# Designing a minibinder against RecX

Target, the regulatory protein RecX from Bacillota: MAEITGITPQIKDKERCNIEVDGRFFCGMKLETVVKHRLKVGVAVSEEALSRMQLESEKLTALDKALTFITASMKTEKDIRAYLRKKGYLEDISDYVVEKMRSYGYLDDAAYARAYAEHAGKRKGSRLIAMELRQKGVSDEAIEEALSSVSGEADAAYTLLTKYLRGKKTDKATFSKAYRHLLSKGFDYDTARAALERLRGEEDFDGEDGLGADGAEDGADGADGEDT

Starting design, an 86-residue minibinder: SKDEEKAEKTQAEILLGYKRAKKAGKAGSPEEVFKQIIAQLEAADFKIVEPQLNDNFILVIFAAKGKDPNDPDNEYVFALYAPLPQ

The site was mostly helical. On the target, L67, I70, Y104 and Y106 offered hydrophobic surface, with D64 and K100 supplying charges nearby, while a second patch included E15, E32, V35 and K36. The starting binder laid its first helix against the first patch and its strands against the second.

All structures and effects on binding described here were computed rather than measured, and may be mistaken. Each trial made replacements in the current lead, initially the starting design, and was compared with it.

## Trial 1: A12G + L15F

A12G + L15F gave a much poorer predicted binder and was dropped. In the binder's first helix, A12 had rested against target Y104, while L15 only grazed target D64. The variant had no reliable docking position. Glycine removes a methyl group and loosens a helix, and phenylalanine adds a rigid ring, so either could have been responsible.

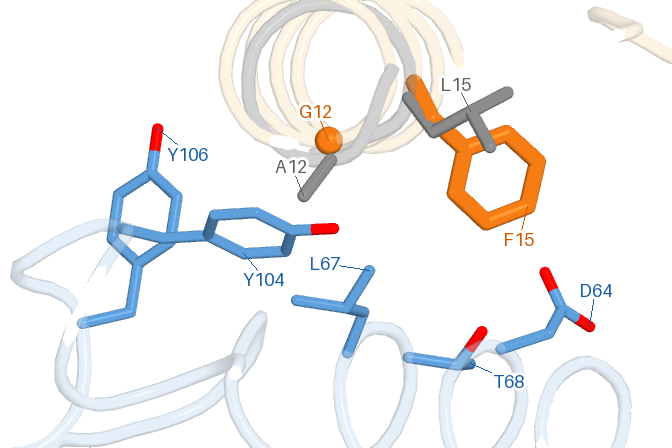
A12G + L15F near target D64, L67, T68, Y104 and Y106, with old side chains gray, new ones orange and target residues blue. In every panel, a dashed line is a polar contact in that particular model; the text counts only contacts that most of the models share.

## Trial 2: K19G + F57V

With K19G + F57V, the modelled interaction got far weaker. Binder K19, in the first helix, had formed a salt bridge with target D64, hydrogen-bonded to T68 and lain along L67, T68 and T71. Binder F57, in the second strand, had touched target L31. No dependable complex emerged. Glycine can supply none of lysine's side-chain contacts, a plausible cause, although the smaller valine may also have mattered.

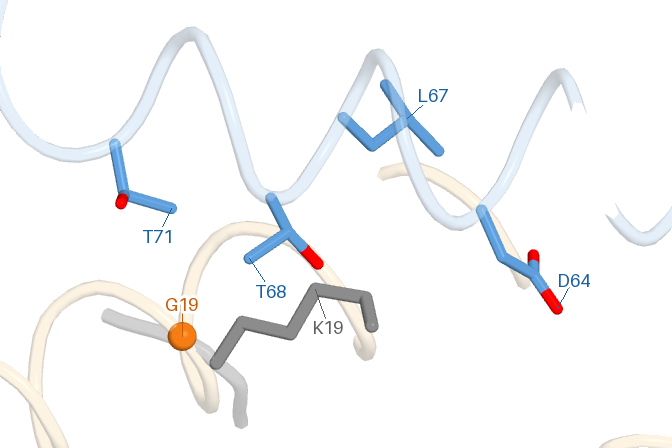
K19G beside target D64, L67, T68 and T71.

## Trial 3: A12V + K23W

A12V + K23W scored far below the current lead. Binder A12 had met target Y104, and binder K23, further along the same helix, had met target A72. The variant could not be placed with confidence. Valine's branching suits helices poorly, and tryptophan swaps a flexible, charged chain for a broad ring, but their effects could not be separated.

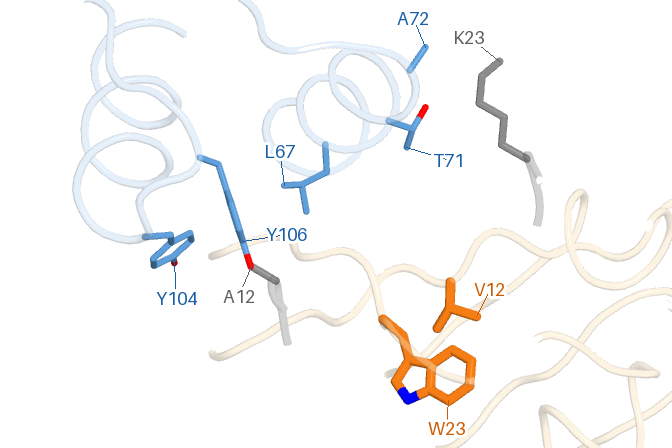
A12V + K23W laid onto the earlier design's pose, with target L67, T71, A72, Y104 and Y106.

## Trial 4: K19R + L59M

K19R + L59M was predicted to weaken binding greatly, and left the binder's position uncertain. Arginine kept the positive charge of binder K19, but its wide, flat tip may not have fitted between target D64 and T68 as lysine did. In the second strand, binder L59 had leaned on target E32 and V35, and the more flexible methionine was an equally possible cause.

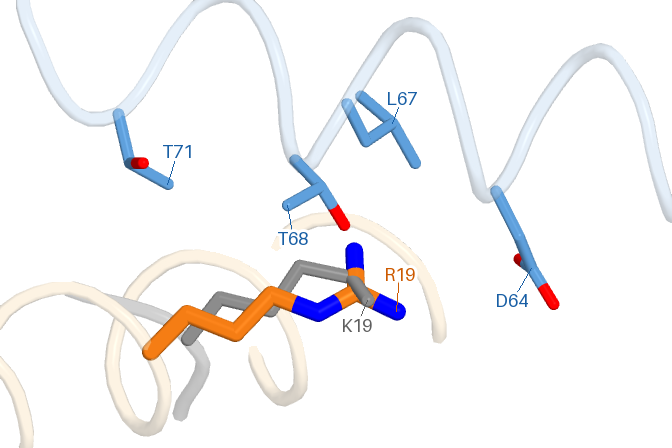
K19R with target D64, L67, T68 and T71.

## Trial 5: A12L + K19R

A12L + K19R was expected to reduce affinity sharply. The replacements altered the binder's contacts with target Y104 and around target D64, and no trustworthy complex resulted. Two unsuccessful pairs now shared K19R, which cast suspicion on arginine without isolating it.

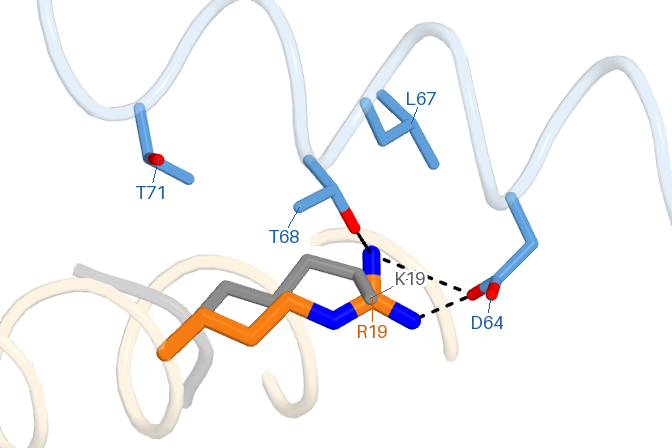
K19R and the surrounding target residues D64, L67, T68 and T71.

## Trial 6: E8D + L59Q

The modelled interaction became much weaker with E8D + L59Q. Binder E8, in the first helix, had formed a salt bridge with target K100, and aspartate offered the same charge on a shorter arm. Glutamine put a polar amide where binder L59 had covered hydrophobic target V35. Without a credible docked structure, the contacts could not tell these explanations apart.

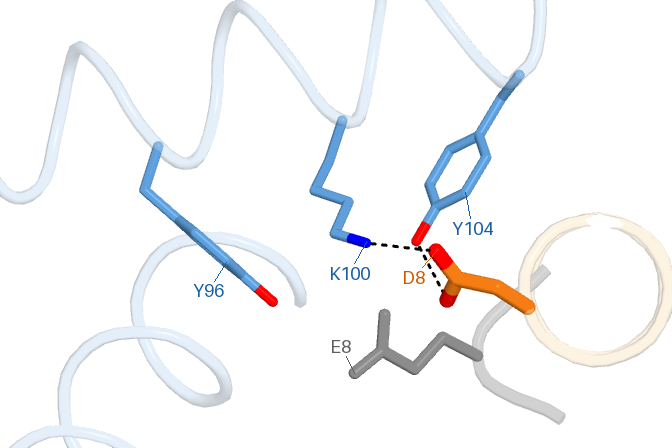
E8D near target Y96, K100 and Y104.

## Trial 7: Y81W

Y81W made a poorer predicted binder and was not kept. In the binder's third strand, tryptophan lay against target E15 and E32, just as tyrosine had. The larger ring found no new partner and lacked the hydroxyl, which might suit this polar patch, but the contacts themselves did not explain the decline.

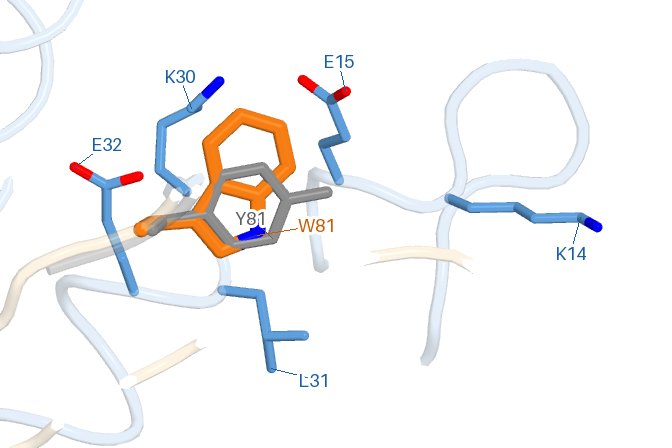
Y81W among target K14, E15, K30, L31 and E32.

## Trial 8: K2E

K2E scored about level with the current lead, which stayed in place. At the start of the binder's first helix, neither lysine nor glutamate made lasting contact with the target, probably why reversing the charge mattered so little.

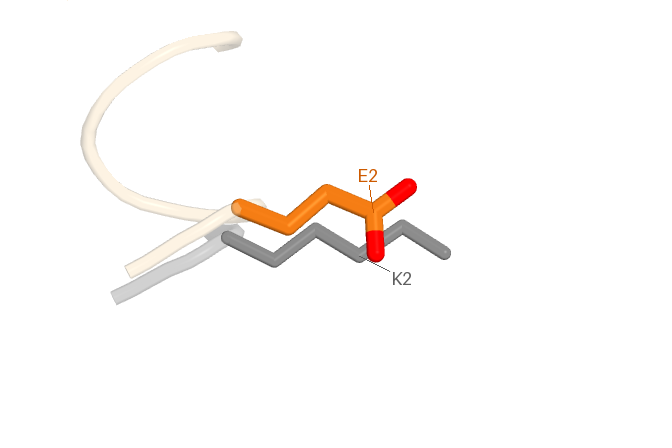
K2E, with no target residue close enough to be drawn.

## Trial 9: K9P

K9P was predicted to weaken binding severely. Binder K9 had lain against target Y104, and the variant had no convincing bound arrangement. Proline lacks the backbone NH needed for helical hydrogen bonding, so it probably distorted the main binding helix as well as removing that contact.

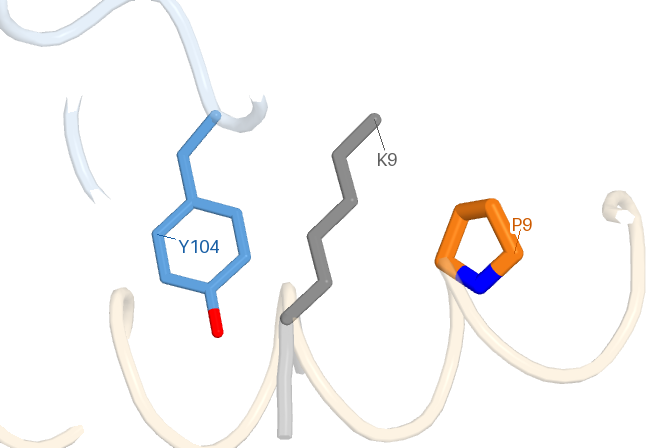
K9P laid onto the earlier design's pose, next to target Y104.

## Trial 10: E8D

E8D alone left predicted binding essentially unchanged and was not adopted. Aspartate kept the salt bridge with target K100 and also touched target Y104. Binder K9 lost its contact with that tyrosine, while binder P83 gained one with target E15. Since the shorter acid was tolerated, the large loss in trial 6 probably came from L59Q or from the combination.

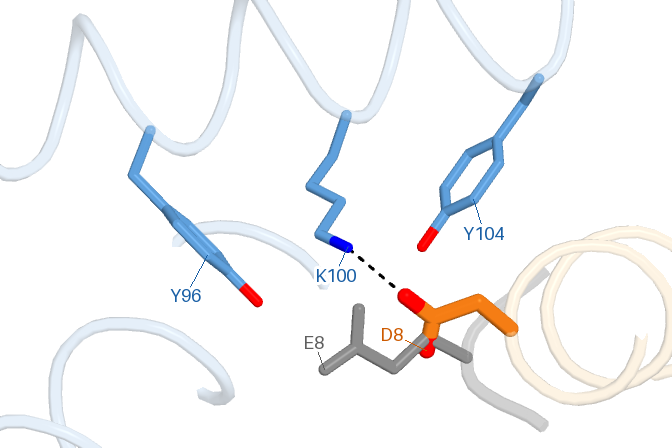
E8D alongside target Y96, K100 and Y104.

## Trial 11: A12F + D71W

A12F + D71W scored below the current lead. Where binder A12 had touched only target Y104, phenylalanine also reached L63, K100 and Y106, and binder E8 gained packing and a hydrogen bond with target Y104. Binder position 71, in a loop, stayed clear of the target throughout. A large ring could thus be accommodated at position 12, yet the extra contacts brought no overall gain. Strain there or an exposed tryptophan in the loop may have offset them.

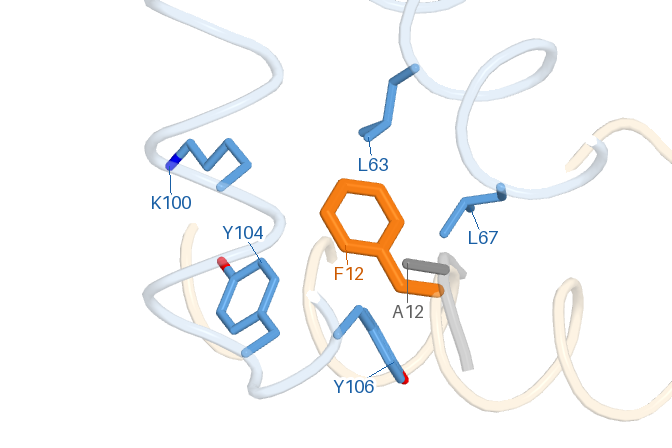
A12F with target L63, L67, K100, Y104 and Y106.

## Trial 12: A12W + L16I

A large drop in affinity was expected from A12W + L16I, and the docking became unreliable. Binder L16 had sat against target I70 and Y106, one helical turn from the contact of binder A12 with target Y104. Reshaping both side chains may have spoiled the fit over this hydrophobic patch, though neither was tested alone.

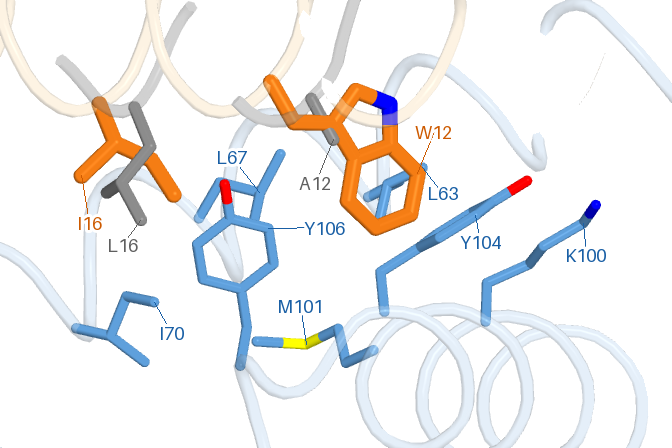
A12W + L16I facing target L63, L67, I70, K100, M101, Y104 and Y106.

## Trial 13: Q11K

Q11K was predicted to strengthen binding and became the current lead. In the binder's first helix, glutamine had only brushed target E32, whereas lysine formed a salt bridge with it. Supplying the opposite charge was the likely benefit.

Other contacts shifted too. Binder E5 took over from E8 as the partner of target K100, and binder L59 lost contact with target V35. Binder E4 paired with target K36 but also came near the like-charged target E56.

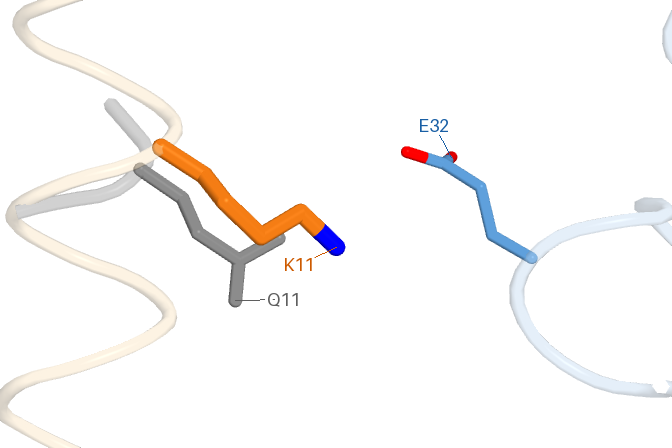
Q11K beside target E32.

## Trial 14: E13K + K23R

Adding E13K + K23R made the modelled interaction stronger, and both joined Q11K in the current lead. Binder R23 kept lysine's contact with target A72 and extended to target T71, which binder K19 no longer touched. Binder position 13, in the same helix, only skimmed target Y106 before and after. Arginine's broader reach may have helped, as may the extra positive charge from E13K, but neither could be credited alone.

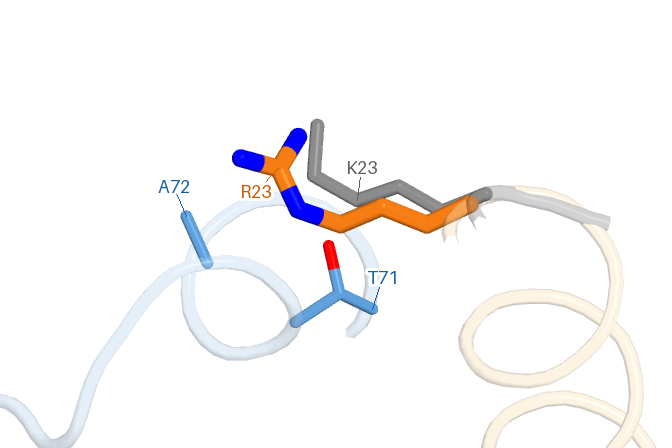
K23R with target T71 and A72.

## Trial 15: N54V + A64P

N54V + A64P produced a better predicted binder, and both were carried forward. Neither position, in the binder's first and second strands respectively, had a steady target contact before or after. Elsewhere, binder E8 regained its salt bridge with target K100, and binder L15 settled against target D64 and L67. Binder E4 moved away from target E56 and stopped packing against target K36, while binder N56 left target K14. The benefit was presumably indirect, perhaps through the shape of the sheet, since valine favors strands and proline restricts the backbone.

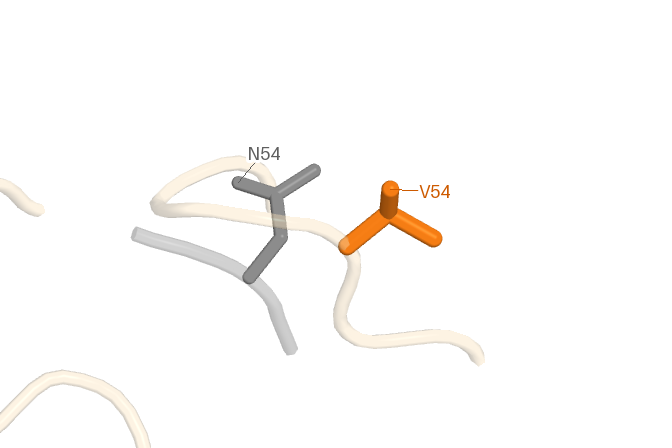
N54V with the old binder laid onto the new pose, and no target residue close enough to be drawn.

## Trial 16: R23L + F78R

R23L + F78R was expected to reduce affinity, so the current lead was retained. Leucine preserved the binder's contacts with target T71 and A72. In the third strand, binder F78 had hardly reached target E32, whereas arginine pressed against target K36, bringing two positive charges together.

Binder R20 gained hydrogen bonds to the backbone of target I70 and T71, and binder I61 met target V35. However, binder L15 lost target D64 and L67, and binder L16 also lost L67. Repulsion and thinner packing were plausible causes, although R23L could not be cleared.

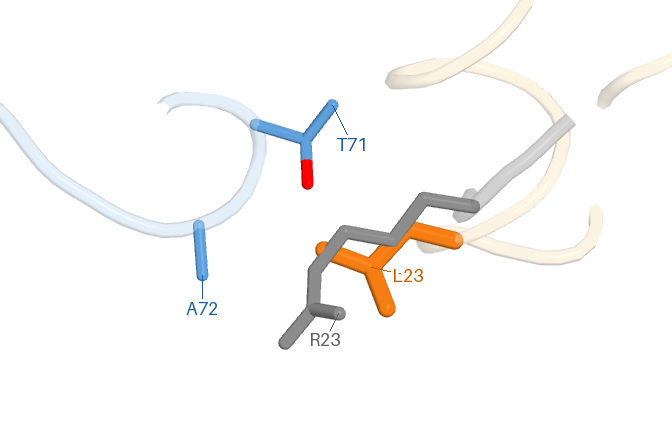
R23L next to target T71 and A72.

## The final design

The best design came from trial 15 and carried Q11K + E13K + K23R + N54V + A64P. It scored far above the starting design, with a confidently predicted interface.

Final sequence: SKDEEKAEKTKAKILLGYKRAKRAGKAGSPEEVFKQIIAQLEAADFKIVEPQLVDNFILVIFAPKGKDPNDPDNEYVFALYAPLPQ

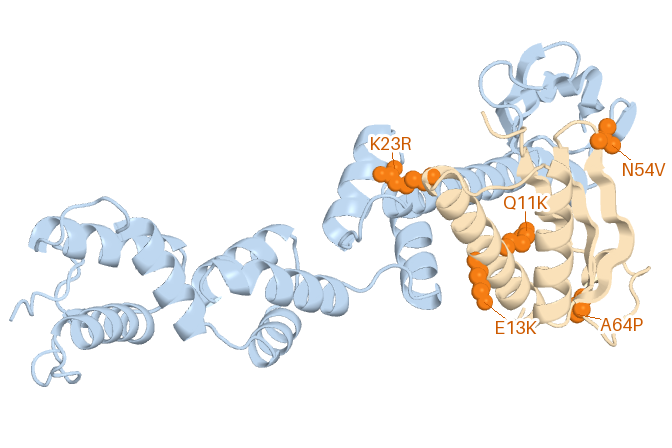
The whole final complex, with the target pale blue, the binder pale orange and side chains that differ from the start as orange spheres.

## What RecX wants from a binder

The predictions favored an intact first helix with a hydrophobic middle: binder A12 against target Y104, and binder L15 and L16 around target L67, with L16 reaching I70 and Y106. Complementary charges flanked it. Binder E4 paired with target K36, an acid at binder position 8 with target K100, and binder K19 with target D64. Lysine at binder position 11, facing target E32, was the only gain traced to a single replacement. Binder R23 covered target T71 and A72.

On the sheet, the favored design placed the binder's hydrophobic L59 and V77 against target V35, and binder Y81 against target K14 and E15. An acid in a binder loop, E75, met target R38. Binder V54 and P64 helped as a pair without steadily touching the target.

The predictions argued against proline within the binding helix and tryptophan at binder position 81. More tentatively, because the evidence came from paired replacements, they favored keeping binder A12, L16, K19 and L59, and avoiding a positive charge beside target K36.